# Reshaping a nanobody against a cyanobacterial response regulator

The surface we are covering is mostly helical, with a strand and some loops at its edges, and it mixes acidic side chains with arginines and hydrophobic residues. It belongs to a Cyanophyceae response regulator with CheY-like receiver, AAA-type ATPase and DNA-binding domains, of which our sequence may be just one.

Here is the target: MPLILIVDDAQFTRRVICKSLQKQGYITREASNGREAIGLLDEEVPDCILLDLLMPEFDGWDVLTFLKENNYQIPVIVITADIQETSRQHCFELGAKAVINKPPKPDELNNALKKILGCTEENAR

And here is the starting nanobody: QVQLVESGGGLVQAGGSLRLSCAASGSTSSINLMGWYRQAPGKQRELVATILRRGYTYYADSVKGRFTISRDNAKNTVYLQMNSLKPEDTAVYYCRHEKISYGDSYDYWGQGTQVTVSS

This is the structural model for those sequences.
Amino acid sequence: MPLILIVDDAQFTRRVICKSLQKQGYITREASNGREAIGLLDEEVPDCILLDLLMPEFDGWDVLTFLKENNYQIPVIVITADIQETSRQHCFELGAKAVINKPPKPDELNNALKKILGCTEENAR
Amino acid sequence: QVQLVESGGGLVQAGGSLRLSCAASGSTSSINLMGWYRQAPGKQRELVATILRRGYTYYADSVKGRFTISRDNAKNTVYLQMNSLKPEDTAVYYCRHEKISYGDSYDYWGQGTQVTVSS
């Protein structure tokens, strides 16, 4: 079962995303800020990170930068409320695999995860 | 039950160097994030550098290339080597040790040590 780390400072948003993913058969873990997110990588490496950009102190840009500078190979889907095209391009330059607007539609998020995690025909159907 | 003691602060001229240390006492198993923060007068506290148990690091842009964070896991001690110091680096520096895990997380802060960089 794929493990997804959801990083967002809004508890309600995290809860909604986590419940949606659990219904799809994912194992979920939560981080309420970027510092917590990078610390949890020492405990358990997720198969994918869902990452909010706008967080206090250690934000989603800091997490992306940390992952790139330390050569982590964990795919990241950015989920954010405000996507300008330049910000979207910058996310990809920092290694994000997808950028999704908040609130994420369940179908959009599930399709992105399937593509990124390389679901087999048996599991995808 | 965990206490953090910072040392190594002081007054230094611009271009100089200082080495901060922060040692933990008490029950300190499994600290996975250690770091340094700073707060200048009238400013919000900001992250300077952090280091994970496995040695992965992150630096604020303002200190990249000048500061080096390191840790000694056997001594539960974090260090900050500060080179090429600038007046803008003047602040109270705080160490932070965090245990972050699924199910429980906690953190500890030091009392702060003053760093003053004069021109």
């Amino acid at each position: 079962m794929p493990l997804i780390l959801i990083v967002d400072d809004a508890q309600f948003t995290r809860r909604v995303i986590c419940k949606s993913l659990q219904k799809q058969g994912y194992i979920t873990r939560e981080a309420s800020n970027g510092r917590e997110a990078i610390g949890l990588l020492d405990e358990e490496v997720p198969d994918c990170i869902l990452l909010d950009l706008l967080m206090p102190e250690f934000d989603g840009w800091d997490v992306l930068t940390f992952l790139k500078e330390n050569n982590y190979q964990i795919p990241v889907i950015v989920i954010t409320a405000d996507i300008q095209e330049t910000s979207r391009q910058h996310c990809f330059e920092l290694g994000a695999k997808a950028v999704i607007n908040k609130p994420p539609k369940p179908d959009e998020l599930n399709n992105a995860l399937k593509k990124i995690l390389g679901c087999t025909e048996e599991n995808a159907r | 039950q965990v206490q953090l003691v910072e040392s190594g602060g002081g007054l230094v001229q611009a271009g100089g160097s200082l080495r901060l240390s922060c040692a933990a006492s008490g029950s300190t198993s499994s600290i996975n994030l250690m770091g340094w923060y700073r707060q200048a007068p009238g400013k919000q506290r900001e992250l300077v550098a952090t280091i994970l148990r496995r040695g992965y690091t992150y630096y604020a842009d303002s200190v990249k290339g000048r500061f080096t964070i390191s840790r000694d896991n056997a001594k539960n001690t974090v260090y900050l080597q500060m080179n090429s110091l600038k007046p803008e680096d003047t602040a109270v520096y705080y160490c932070r040790h965090e245990k972050i895990s699924y199910g429980d997380s906690y953190d500890y802060w030091g009392q702060g040590t003053q760093v003053t960089v004069s021109s």

Residues are numbered sequentially along each chain, with no antibody numbering scheme. All the structures are predictions, and every verdict on binding is computed from their interfaces rather than measured. We compare each design with the best so far, which we call the reference.

## 1. Y58R in CDR2

Predicted affinity following Y58R turns out far lower. In the reference, binder Tyr58 lies against the target's Phe58, Thr65 and Phe66 and hydrogen-bonds to its Asp62. Arginine gives no reliable model of the complex, perhaps because a charged group suits the two phenylalanines poorly, even with an acid nearby. Tyrosine stays.

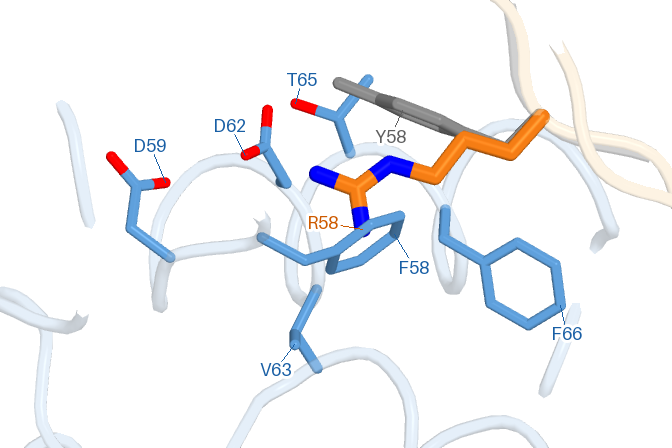
Y58R laid onto the reference pose near target Phe58, Asp62, Thr65 and Phe66, with the old side chain gray, the new one orange and the target's residues blue. The close-ups each come from a single predicted structure, whose polar contacts are dashed; the text follows the consensus of the predictions, so the two can differ.

## 2. R54L in CDR2

In silico, the R54L variant's affinity improves over the reference. The binder's arginine rests against target Asp42 without forming a salt bridge, so its charge may contribute little. Leucine keeps that contact, and the neighboring binder Arg53 now packs against Asp42 too. This design becomes the reference.

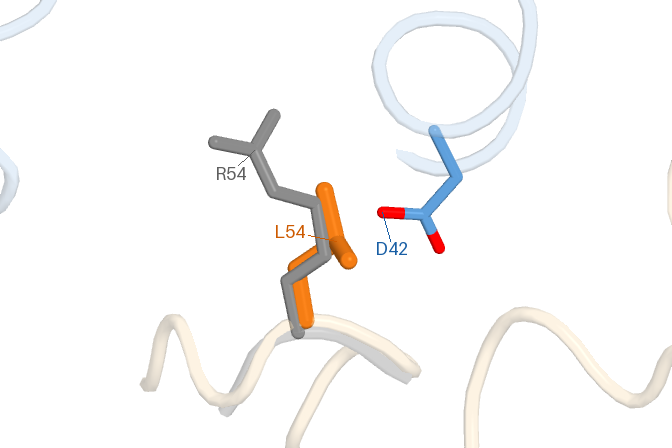
R54L beside target Asp42.

## 3. E98D and S105T in CDR3

Together, E98D and S105T may render the binder more potent, according to the prediction. The shorter acid at binder position 98 loses its packing against target Arg35 but retains the salt bridge, while binder Arg96 gains contact with that arginine. Threonine preserves serine's hydrogen bond to target Glu36. We cannot divide the credit, and we carry both substitutions forward.

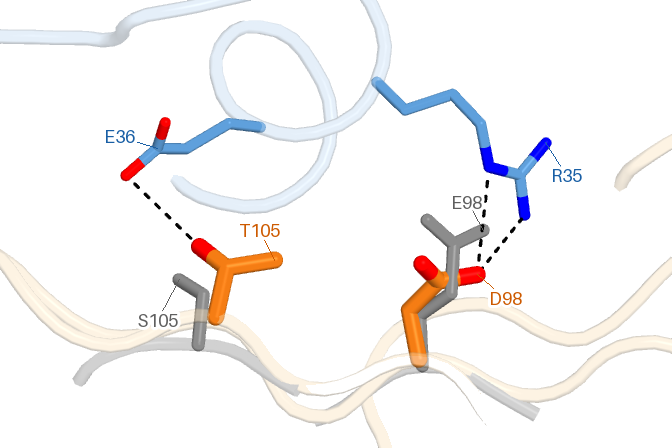
E98D and S105T with target Arg35 and Glu36.

## 4. Y58T in CDR2

Against the target, Y58T makes for a much worse binder in the model. No dependable pose emerges to show what replaces tyrosine's contacts. Threonine is short and partly polar, and plausibly a poor partner for the target's Phe58 and Phe66. The reference stands.

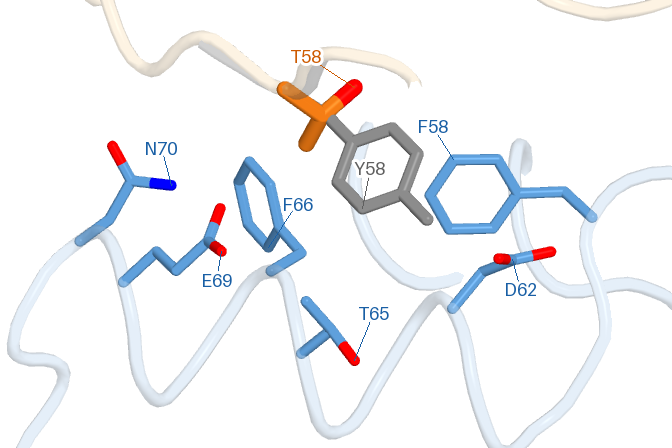
Y58T laid onto the reference pose near target Phe58, Asp62, Thr65 and Phe66.

## 5. Y56A in CDR2

Computed affinity following Y56A turns out higher. Alanine touches the same target residues as tyrosine, Phe66, Asn70 and Tyr72, so the ring appears unnecessary and may crowd the site. Elsewhere, binder Thr105 gains packing against target Glu36, while binder Thr50 loses a hydrogen bond to target Arg35 and binder Ile100 loses contact with target Gly39. This is our new reference.

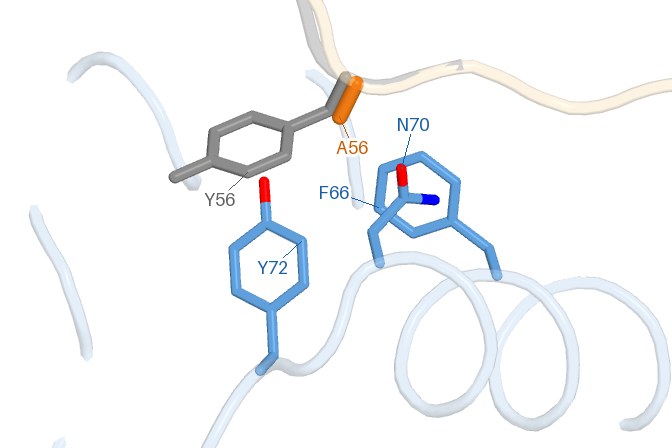
Y56A with target Phe66, Asn70 and Tyr72.

## 6. N32P in CDR1 and S101T in CDR3

In silico, the affinity of the N32P and S101T variant declines relative to the reference. Binder Asn32 only grazes target Gly39, whereas proline settles against target Glu43. Binder position 101 loses its faint contact with target Leu40.

Some contacts appear elsewhere, but binder Arg53 loses its backbone hydrogen bond to target Asp42, and binder Tyr58 parts from target Thr65. The CDR2 fit may be disturbed, though we cannot say by which substitution. We keep neither.

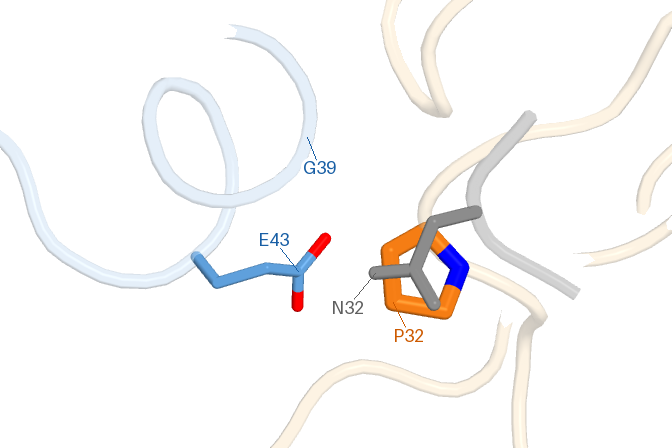
N32P near target Gly39 and Glu43.

## 7. T57V in CDR2 and S101G in CDR3

T57V with S101G is predicted to leave the binder about as potent as the reference. Binder position 57 hydrogen-bonds to target Asn70 through its backbone, which valine does just as threonine does. Glycine at 101 gives up only a glancing contact with target Leu40. Neither side chain seems central, and the reference stays.

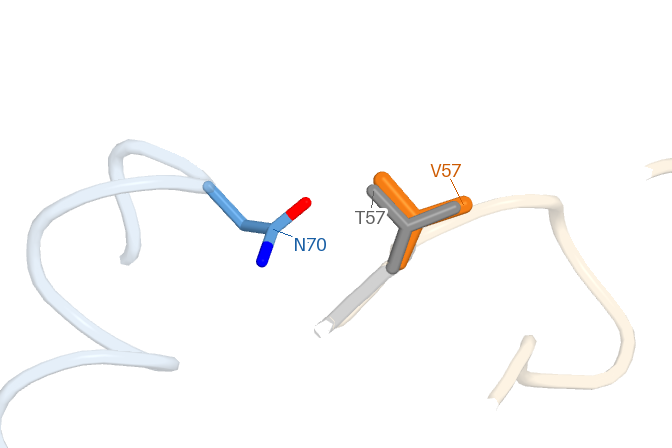
T57V beside target Asn70.

## 8. D98P in CDR3

Against the target, D98P makes for a far worse predicted binder. Proline removes the charge that pairs with target Arg35 and also constrains the binder's backbone. Either could matter, and the complex is too uncertain to tell us which. We keep aspartate.

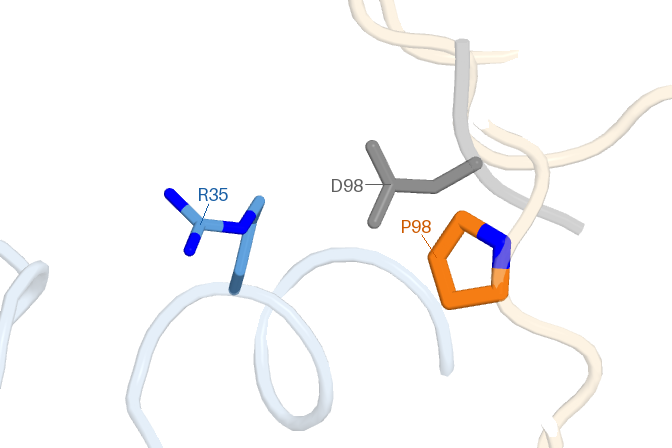
D98P with target Arg35.

## 9. D98E in CDR3

Modelled affinity following D98E turns out essentially unchanged. Glutamate keeps the salt bridge to target Arg35 and adds packing against it. Binder Thr50 regains its hydrogen bond to that arginine, while binder Arg96 and Thr105 lose some packing. Either acid appears to serve, and we stay with aspartate.

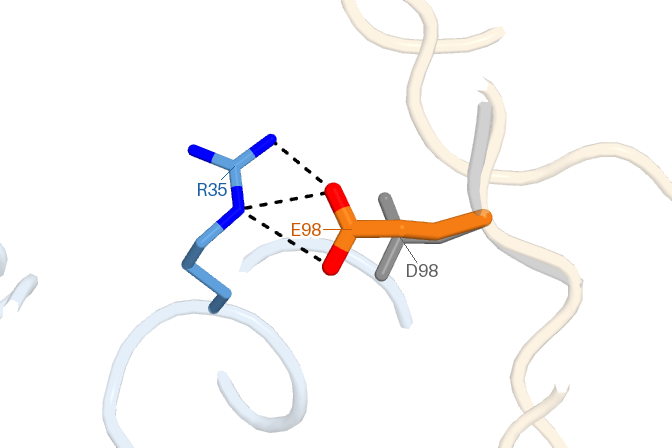
D98E with target Arg35.

## 10. L52K in CDR2

In silico, the L52K variant's affinity falls far below the reference's. Binder Leu52 nestles against the target's Ile38, Asp42 and Phe66. Lysine yields no credible pose, probably because placing a charge beside two hydrophobic residues costs more than the aspartate can repay. Leucine remains.

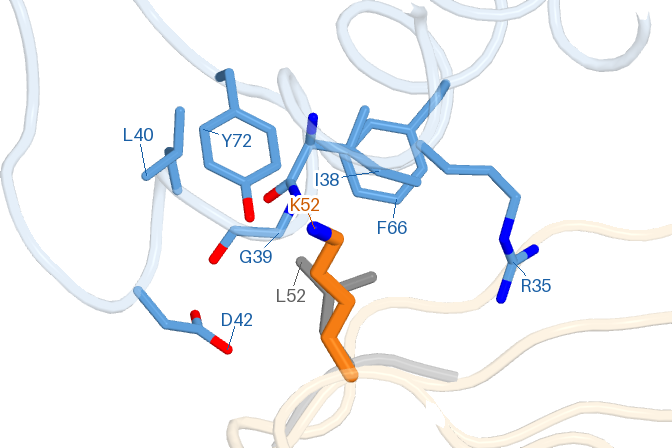
L52K laid onto the reference pose near target Ile38, Asp42 and Phe66.

## 11. A56S in CDR2

By this prediction, A56S may render the binder about equally potent. Serine keeps alanine's contacts with target Phe66, Asn70 and Tyr72 and adds a hydrogen bond to Tyr72. That bond brings no evident benefit, which suggests that small size matters more here than polarity. Alanine stays.

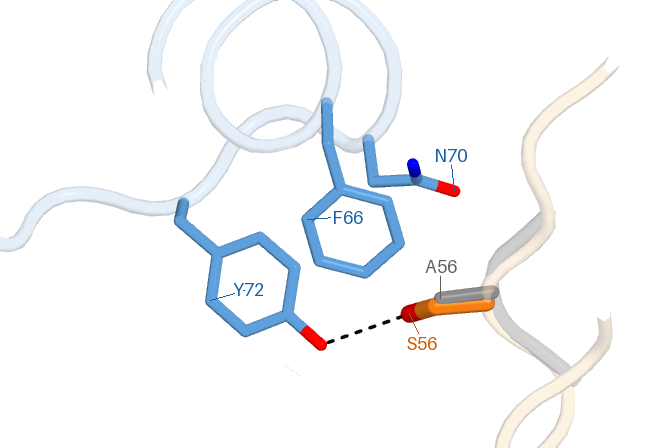
A56S with target Phe66, Asn70 and Tyr72.

## 12. D98W in CDR3

Against the target, D98W makes for a much poorer binder in the calculation, with no trustworthy pose. Tryptophan can stack against arginine, but it is bulky and cannot replace the salt bridge to target Arg35. Both acids work here and neither uncharged residue does, so negative charge is the likely requirement. We retain aspartate.

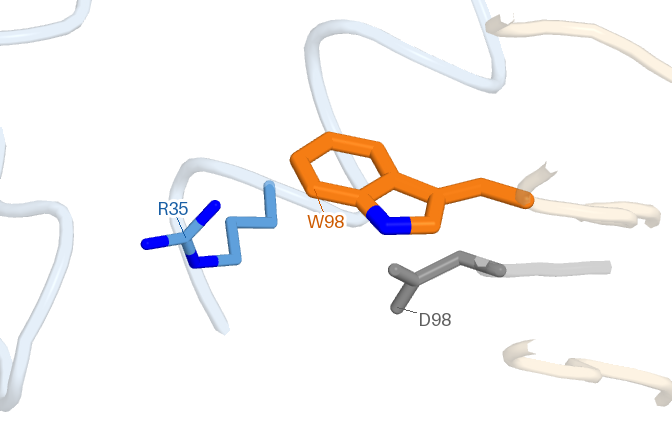
D98W with target Arg35.

## 13. Y58V in CDR2

Predicted affinity following Y58V turns out about the same. Valine still touches the target's Phe58 and Phe66, though it gives up Thr65 and the hydrogen bond to Asp62. Binder Thr50 gains a hydrogen bond to target Arg35.

Now compare threonine, which has nearly valine's shape but carries a hydroxyl in place of a methyl. The contrast suggests that this position needs a nonpolar surface against the phenylalanines, with the ring and its hydrogen bond optional. The reference keeps tyrosine.

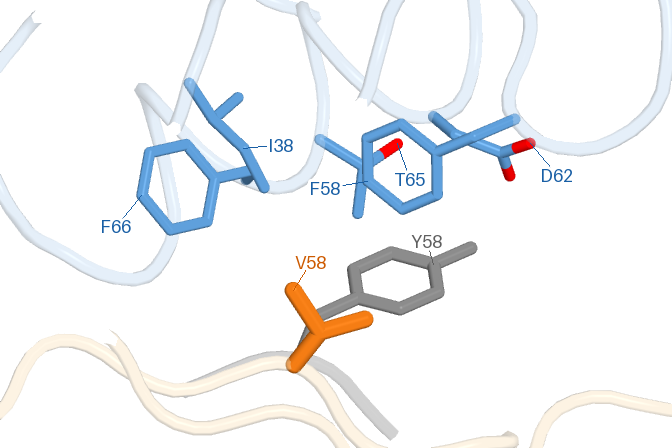
Y58V near target Phe58, Asp62, Thr65 and Phe66.

## 14. L33W in CDR1 and T50N in CDR2

In silico, the affinity of the L33W and T50N variant drops sharply relative to the reference. Binder Leu33 fits against target Arg35, Ile38 and Gly39, while tryptophan holds only Arg35. Position 50 makes marginal contacts as either residue.

Despite some new CDR3 contacts, binder Tyr37 and Tyr102 lose their hydrogen bonds to target Arg35 and Glu44, respectively. The large ring may displace its neighbors, but the asparagine could share the blame. We drop both substitutions.

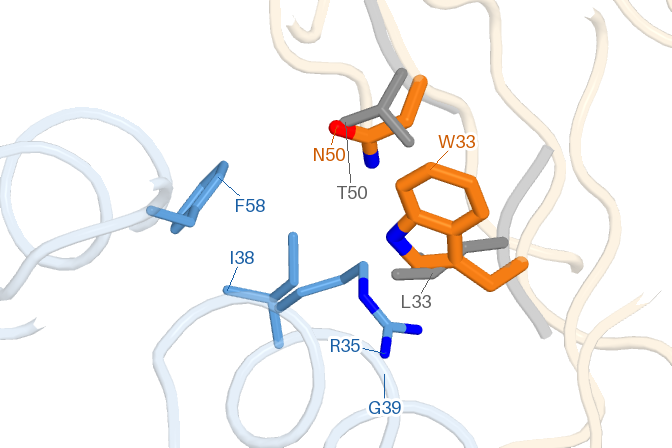
L33W and T50N near target Arg35, Ile38, Gly39 and Phe58.

## 15. L33N in CDR1

L33N may render the binder less potent than the reference, the model indicates. Asparagine merely brushes target Arg35 and Ile38 and loses Gly39. Binder Thr50 gains a hydrogen bond to Arg35, apparently without making up the loss. The site seems to reward leucine's snug, nonpolar fit, so leucine stays.

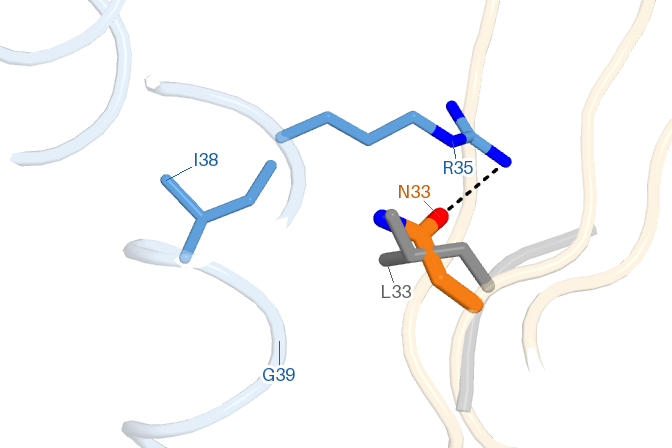
L33N with target Arg35, Ile38 and Gly39.

## 16. R96Y in CDR3

Against the target, R96Y makes for a worse predicted binder. Tyrosine keeps the packing against target Arg35 and removes a close pairing of positive charges. Binder Arg45 even gains a salt bridge to target Glu57, although binder Thr105 loses packing against target Glu36. These contacts do not readily explain the decline. We keep arginine.

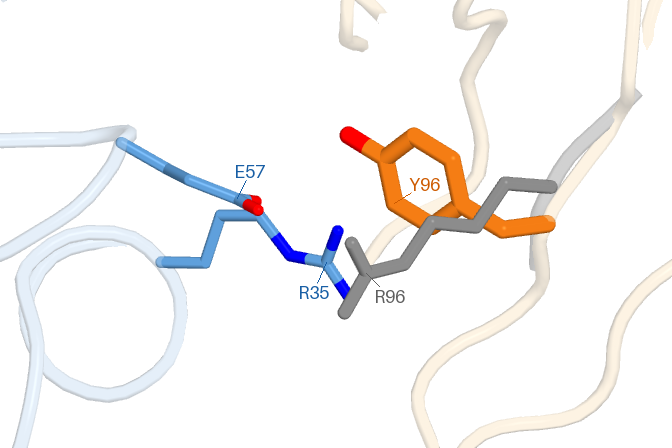
R96Y with target Arg35 and Glu57.

## 17. T105S in CDR3

Computed affinity following T105S turns out unchanged, or nearly so. Both residues hydrogen-bond to target Glu36 and pack against it, so the methyl group seems dispensable. Notice that each substitution from design 3 can be reversed alone with little predicted effect, leaving the source of that gain unresolved. Threonine stays.

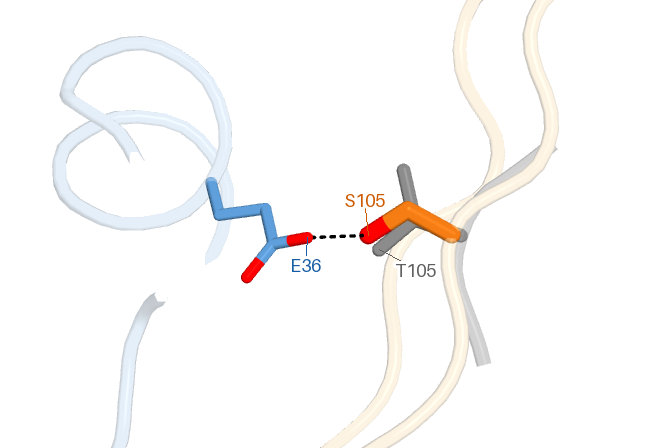
T105S beside target Glu36.

## What this target wants

The best overall is design 5, which carries R54L, Y56A, E98D and S105T. Its interface is confidently modelled, and its predicted binding is far better than that of the starting nanobody.

Here is its sequence: QVQLVESGGGLVQAGGSLRLSCAASGSTSSINLMGWYRQAPGKQRELVATILRLGATYYADSVKGRFTISRDNAKNTVYLQMNSLKPEDTAVYYCRHDKISYGDTYDYWGQGTQVTVSS

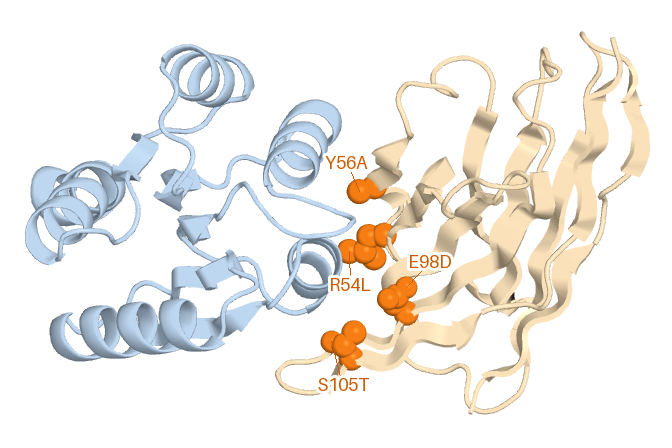
The whole final complex, with the target pale blue, the binder pale orange and the side chains that differ from the start as orange spheres.

The predictions favor a binder that serves two regions. Around the target's Arg35, they favor an acid at binder position 98, either aspartate or glutamate, with leucine at 33 and arginine at 96. Around the target's Ile38, Phe58 and Phe66, they favor nonpolar contact from leucine at binder position 52 and tyrosine or valine at 58.

Nearby, they prefer a small residue at binder position 56 and leucine over arginine at 54. Serine or threonine at 105 supplies the hydrogen bond to target Glu36. Binder Ile100 and Tyr102 also cover target Leu40, but remain untested.

The predictions argue against removing the acid at 98, placing a positive charge at 52 or 58, or putting a small polar residue at 33 or 58. Even on this acid-rich surface, they favor preserving the hydrophobic fit over adding positive charge.